# Nanobody substitutions against a peptidylprolyl isomerase

The target was a peptidylprolyl isomerase: MGVQVEVVEAGGGTRKPKHGEVVHCHYTGRLEDGTVFDSSVSRGKPLTFLIGIGAVIKGWDEGIAQMSLGSKAKLTCSPDYGYGDEGAPPAIPPGAVLIFDVELLQIGDEKAAKSKSSCAIQ

The starting nanobody, numbered sequentially along its chain: QVQLVESGGGLVQAGGSLRLSCAASRSLGLKYDIGWYRQAPGKQRELVADITVVGITDYADSVKGRFTIARDNAKNTAYLQMNSLKPEDTAVYYCNAKRPLFIGDELWGQGTQVTVSS

All structures and binding outcomes described here were computed, not measured.

## Variant 1

Lys31Phe, Ile56Leu, Leu101Asp and Phe102Leu were made together in the starting binder. Lys31 in CDR1 had rested on target Ile53, Gly54 and Ala55, while Ile56 in CDR2 grazed target His24 and Thr48. In CDR3, Leu101 had filled a pocket of target Tyr27, Leu47, Val56, Ile57, Trp60 and Phe100, sharing a backbone hydrogen bond with Ile57. Binder Phe102 had touched target Val56, Ile57 and Tyr83.

The combination was computed to be strongly unfavorable, so the starting design remained the current lead. No reliable pose emerged, but burying aspartate in a nonpolar pocket was a plausible cost.

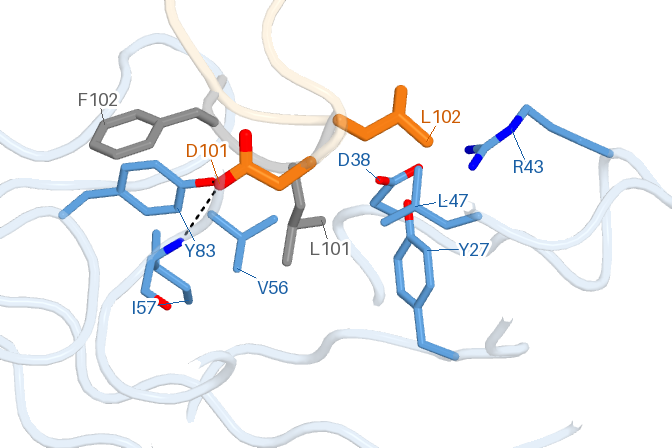
Leu101Asp and Phe102Leu, with old side chains gray and new ones orange, near target Tyr27, Val56, Ile57 and Tyr83 in blue. Dashes in these pictures mark polar contacts in a single prediction; the text goes by what most predictions agree on, which may be fewer bonds.

## Variant 2

Leu30Ile, Lys31Asn and Phe102Trp altered the binder's contacts with target Leu50, the Ile53–Ala55 loop and the Tyr83 region, respectively. This set was computed to be highly unfavorable. The binder could not be placed with confidence, leaving the cause unresolved.

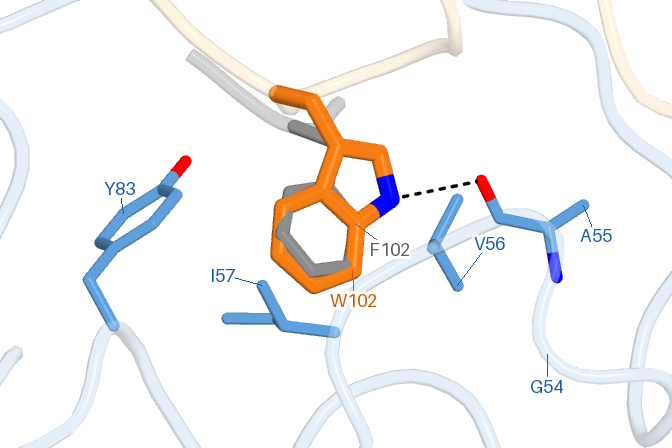
Phe102Trp near target Val56, Ile57 and Tyr83.

## Variant 3

Thr52Asn and Ile56Thr changed CDR2, where Thr52 had no stable contact and Ile56 skimmed target His24 and Thr48. The pair was computed to be favorable and became the current lead. Binder Asn52 brushed target Thr48, while Thr56 made no lasting contact. These marginal differences did not explain the gain.

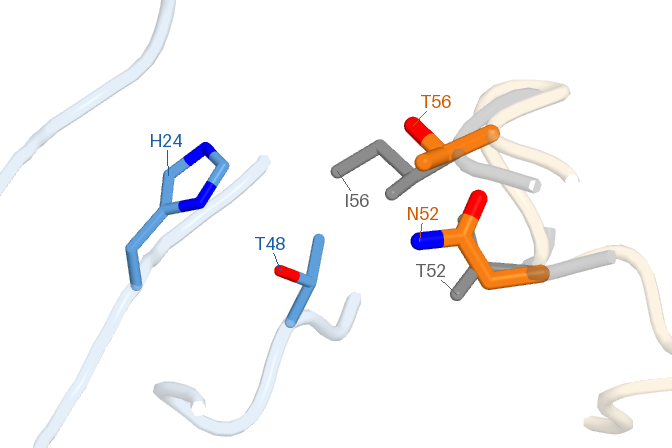
Thr52Asn and Ile56Thr near target His24 and Thr48.

## Variant 4

Leu30Ile alone changed the CDR1 residue lying against target Leu50. Although chemically conservative, it was computed to be strongly unfavorable. Ile30 touched target Leu50 and Ile53, but binder Pro100 lost target Ala55, and binder Leu101 lost its hydrogen bond to target Ile57. Branching closer to the backbone may have shifted CDR1 and disturbed the seating of CDR3.

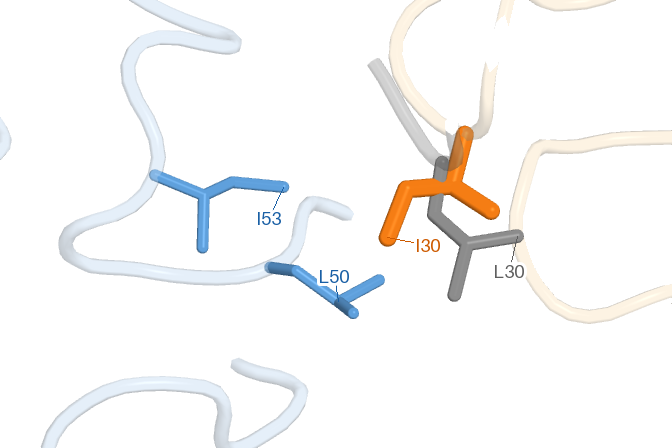
Leu30Ile beside target Leu50 and Ile53.

## Variant 5

Leu30Lys, Pro100Gln and Leu101Trp came together. Binder Leu30 had touched target Leu50, Pro100 had covered target Leu47, Phe49 and Ala55, and Leu101 had occupied the pocket. The result was computed to be very unfavorable, with no dependable pose. Polar groups on nonpolar surfaces and an oversized pocket residue could each have contributed.

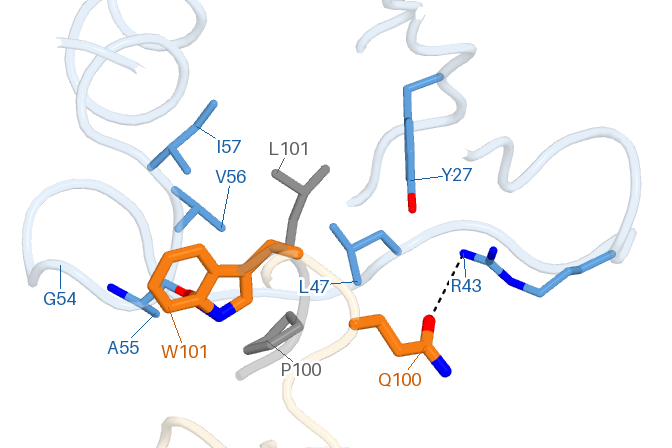
Leu101Trp and Pro100Gln near target Tyr27, Leu47, Ala55 and Ile57.

## Variant 6

Arg99Gln and Leu101Ile changed the pocket leucine and a CDR3 arginine that had touched target Ala55 and hydrogen-bonded to the backbone of target Gly54. They were computed to be strongly unfavorable.

Gln99 bonded to the target Ala55 backbone instead. Ile101 stayed in the pocket but lost target Tyr27, Leu47 and the Ile57 hydrogen bond, while binder Phe102 shifted to target Phe37, Asp38 and Ala91. This suggested that shape mattered in the pocket, although neither substitution was tested alone.

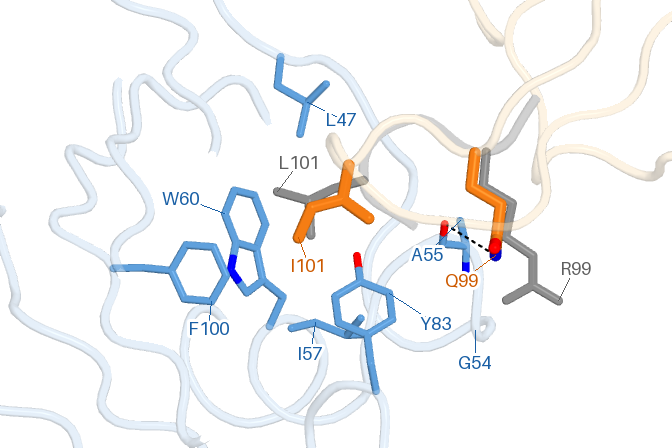
Leu101Ile and Arg99Gln near target Gly54, Ala55, Ile57 and Trp60.

## Variant 7

Pro100Ser was paired with Ile103Asp. The proline had covered target Leu47, Phe49 and Ala55. The CDR3 isoleucine had met target Phe37, Tyr83, Ala88 and Ile92, its backbone bonding to Tyr83.

The pair was computed to be highly unfavorable. Ser100 retained only target Leu47, Asp103 had no stable partner, and binder Leu101 lost its backbone hydrogen bond. Both polar replacements probably suited these largely nonpolar patches poorly.

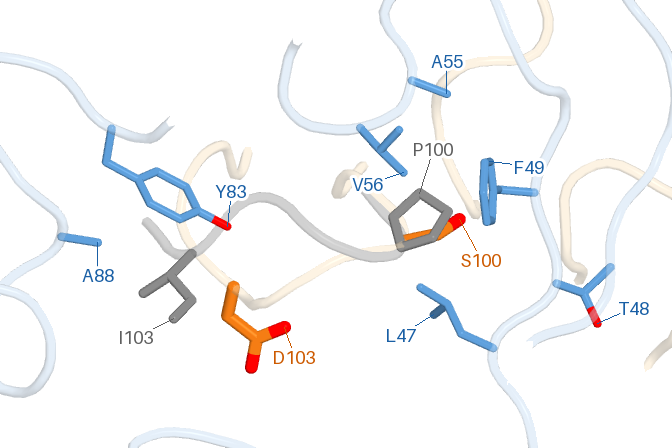
Pro100Ser and Ile103Asp near target Leu47, Phe49, Tyr83 and Ala88.

## Variant 8

Lys31Arg replaced the CDR1 lysine lying along target Ile53, Gly54 and Ala55. It was computed to be favorable and joined the current lead. Arginine touched the same residues, so contacts alone did not explain the gain. Its broad guanidinium group may have better complemented the loop's backbone carbonyls.

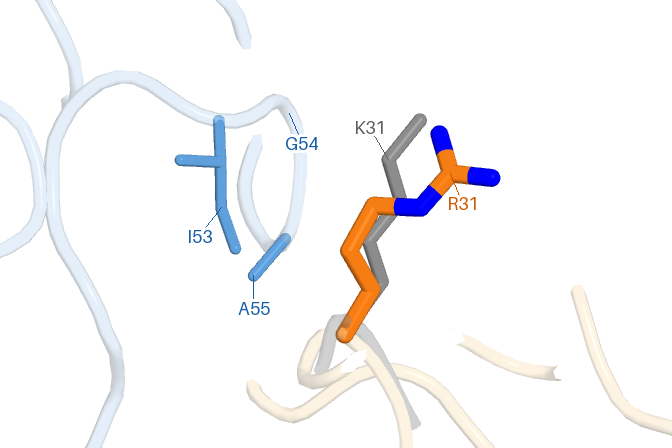
Lys31Arg beside target Ile53, Gly54 and Ala55.

## Variant 9

Leu101Asn and Phe102His replaced the pocket leucine and the neighboring ring, which had contacted target Ile57 and Tyr83. The variant was computed to be unfavorable. Asn101 kept only target Val56 and Trp60, while His102 touched target Val56 and Ile57. Poorer filling of the pocket was a likely contributor.

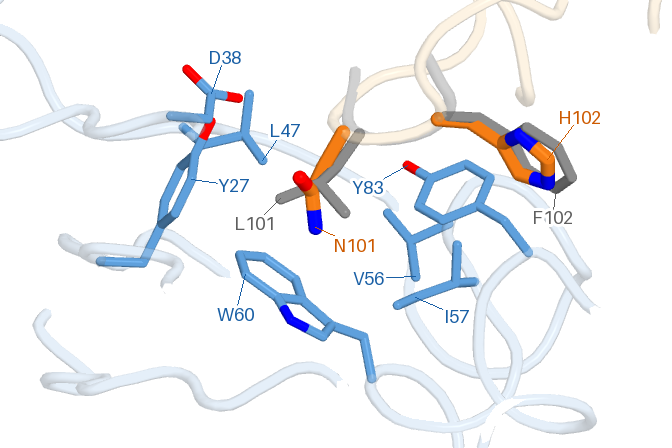
Leu101Asn and Phe102His near target Val56, Ile57, Trp60 and Tyr83.

## Variant 10

Val54Leu and Asp58Glu in CDR2 accompanied Pro100Gln and Leu101Asp. Binder Val54 had touched target Val22, and Asp58 had formed a salt bridge with target Lys45. The proline and leucine had occupied the pocket's edge and interior.

The set was computed to be strongly unfavorable and yielded no trustworthy pose. Charge in the pocket was again a suspect, but the CDR2 substitutions could not be judged separately.

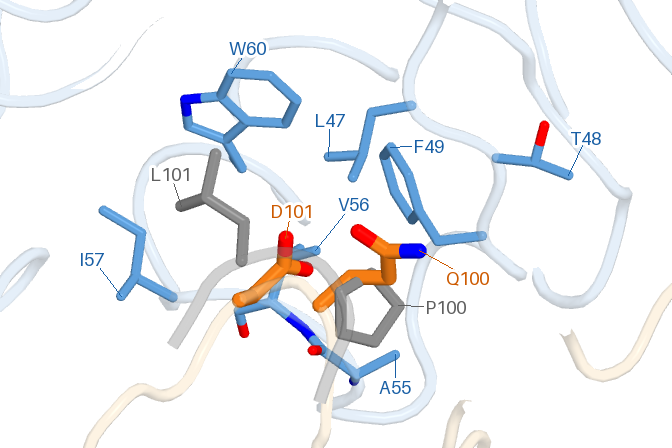
Leu101Asp and Pro100Gln, overlaid on the earlier design's pose, near target Leu47, Phe49, Val56 and Trp60.

## Variant 11

Ile34Met, Phe102Arg and Glu106Gln were combined. Binder Phe102 had rested on target Ile57 and Tyr83, whereas Ile34 in CDR1 and Glu106 in CDR3 had no persistent contacts. Computed to be favorable, all three substitutions were carried forward.

Arg102 touched target Val56, and Met34 and Gln106 stayed out of contact. Binder Arg99 gained a hydrogen bond to the target Ala55 backbone, while binder Leu101 switched its backbone bond from target Ile57 to Tyr83 and lost target Phe100. A reseated CDR3 may have helped, but no single substitution could be credited.

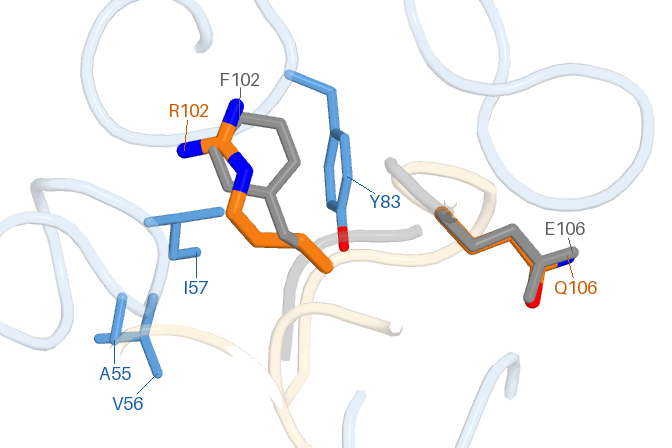
Phe102Arg and Glu106Gln with target Ala55, Val56, Ile57 and Tyr83.

## Variant 12

Gly29Phe and Asp33Asn in CDR1 came with Thr57Ala in CDR2 and Ile103Phe. The first three positions had only grazed target Ile53, Thr48 and Lys45, respectively. Binder Ile103 had touched target Phe37 and Ile92, its backbone bonding to Tyr83. This variant was computed to be favorable and became the current lead.

Phe103 spread across target Phe37, Asp38, Tyr83, Ala88, Ala91 and Ile92, while the other new residues made no stable contacts. Binder Arg102 gained a salt bridge with target Asp38 and a backbone bond to Tyr83, although the hydrogen bonds gained in variant 11 disappeared. Broader aromatic packing and the new charge pair plausibly contributed.

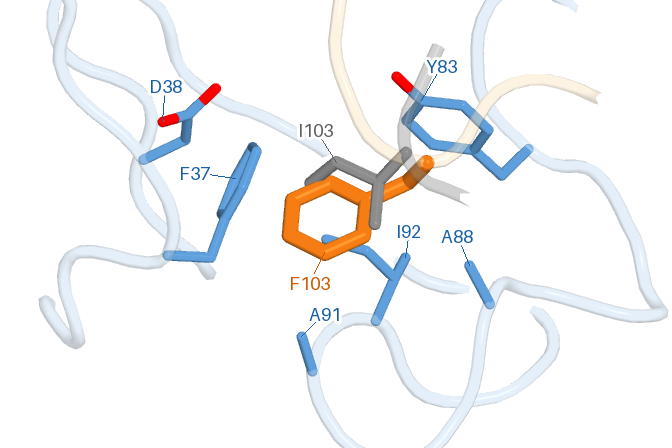
Ile103Phe among target Phe37, Asp38, Tyr83, Ala88, Ala91 and Ile92.

## Variant 13

Arg31Ser shortened a side chain that had lain along target Ile53, Gly54 and Ala55 and, by this stage, hydrogen-bonded to the Ile53 backbone. The substitution was computed to be unfavorable. Serine kept only target Ala55, probably because it was too short to span the loop.

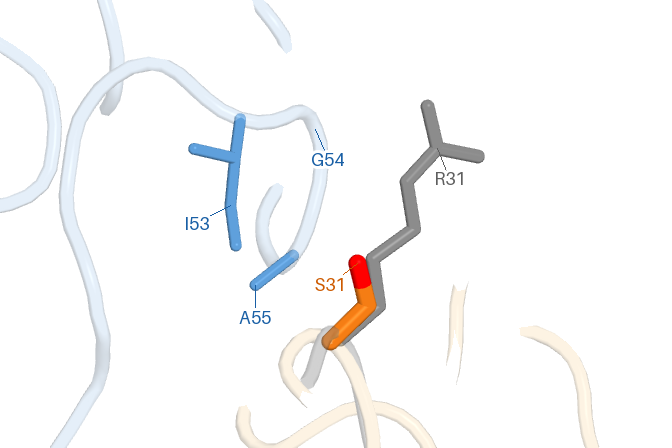
Arg31Ser beside target Ile53, Gly54 and Ala55.

## Variant 14

Leu30Arg, Pro100Leu and Leu101Glu replaced the binder residues on target Leu50, on the Leu47 and Phe49 patch, and in the pocket. Together they were computed to be very unfavorable. No pose could be assigned reliably, though placing charges at two nonpolar sites was a likely burden.

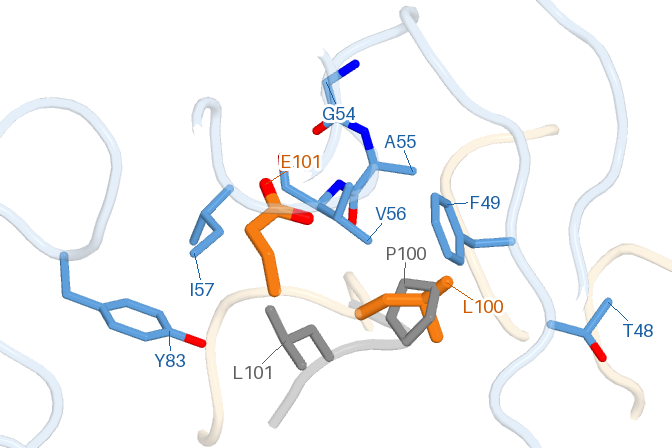
Leu101Glu and Pro100Leu near target Phe49, Ala55, Val56 and Ile57.

## Variant 15

Arg31Lys, Leu101Arg and Gly104Ala changed the arginine on the target Ile53 loop, the pocket leucine and a CDR3 glycine that had brushed target Tyr83. The outcome was computed to be strongly unfavorable.

Lys31 lost target Gly54 and the Ile53 hydrogen bond, and Ala104 had no lasting contact. Arg101 touched target Val56, Ile57 and Tyr83 but missed Tyr27, Leu47 and Trp60, suggesting that the pocket accommodated positive charge poorly too.

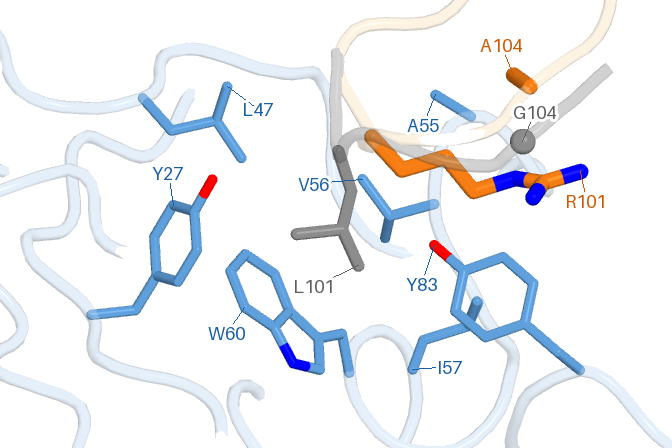
Leu101Arg and Gly104Ala near target Tyr27, Leu47, Trp60 and Tyr83.

## Variant 16

Leu101Val, Arg102Thr and Phe103Leu shortened consecutive binder residues that had filled the pocket, paired with target Asp38 and covered the target Phe37 patch. They were computed to be highly unfavorable.

Val101 reached only target Trp60, Thr102 made a hydrogen bond in place of the salt bridge, and Leu103 lost target Asp38 and Ala88. The accumulated loss of reach probably mattered.

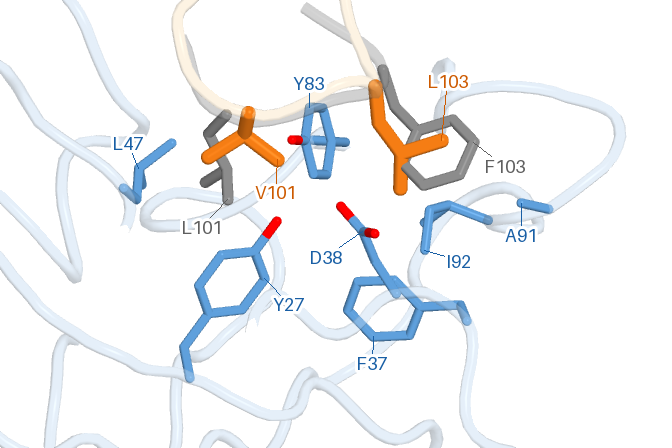
Phe103Leu and Leu101Val near target Tyr27, Phe37, Leu47, Tyr83 and Ile92.

## Variant 17

Phe103Val alone replaced the ring spanning target Phe37, Asp38, Tyr83, Ala88, Ala91 and Ile92. It was computed to be unfavorable. Valine retained only target Phe37 and Tyr83, and binder Arg102 lost its salt bridge and backbone hydrogen bond. The ring thus appeared both to cover this patch and to position its neighbor.

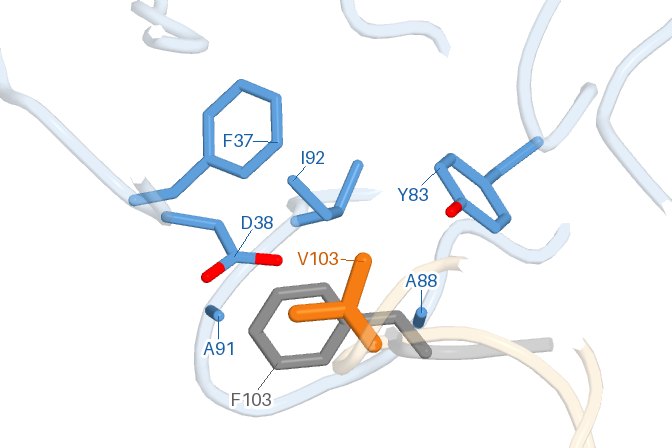
Phe103Val among target Phe37, Asp38, Tyr83 and Ile92.

## The final design and the target's preferences

The best design overall was variant 12: QVQLVESGGGLVQAGGSLRLSCAASRSLFLRYNMGWYRQAPGKQRELVADINVVGTADYADSVKGRFTIARDNAKNTAYLQMNSLKPEDTAVYYCNAKRPLRFGDQLWGQGTQVTVSS

It carried Gly29Phe, Lys31Arg, Asp33Asn, Ile34Met, Thr52Asn, Ile56Thr, Thr57Ala, Phe102Arg, Ile103Phe and Glu106Gln. It was computed to be far more favorable than the start, with a confidently predicted interface.

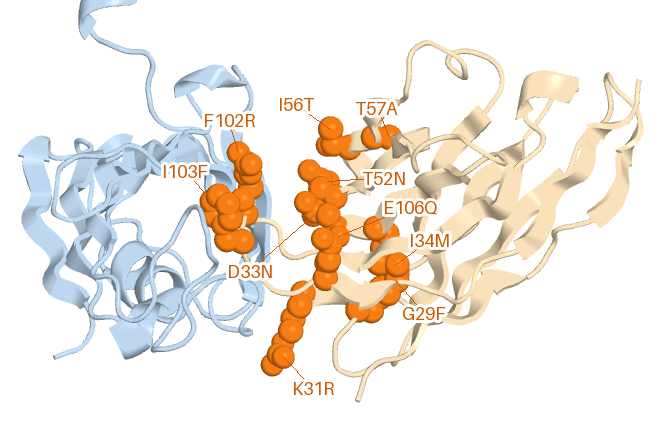
The final complex, with the target pale blue, the binder pale orange and side chains that differ from the start as orange spheres.

The predictions favored an interface centered on CDR3, with Pro100 on target Leu47 and Phe49, Leu101 in the pocket lined by target Trp60, and a broad aromatic Phe103 over target Phe37, Tyr83 and Ile92. Binder Arg99 bonded to the target Gly54 backbone, and Arg102 paired with target Asp38 despite the nearby positive charge of target Arg43.

In CDR1, they favored leucine at position 30 against target Leu50 and a long arginine at 31 along the target Ile53 loop. In CDR2, Val53 and Val54 supplied nonpolar packing and Asp58 paired with target Lys45, though none was tested alone.

The predictions argued against isoleucine at binder position 30, short side chains at 31 or 103, and polar replacements at 100 or 103, the last seen only in combinations. Leu101 was never changed alone, but every variant that replaced it fared worse, whether the new side chain was charged, polar, bulkier or differently branched.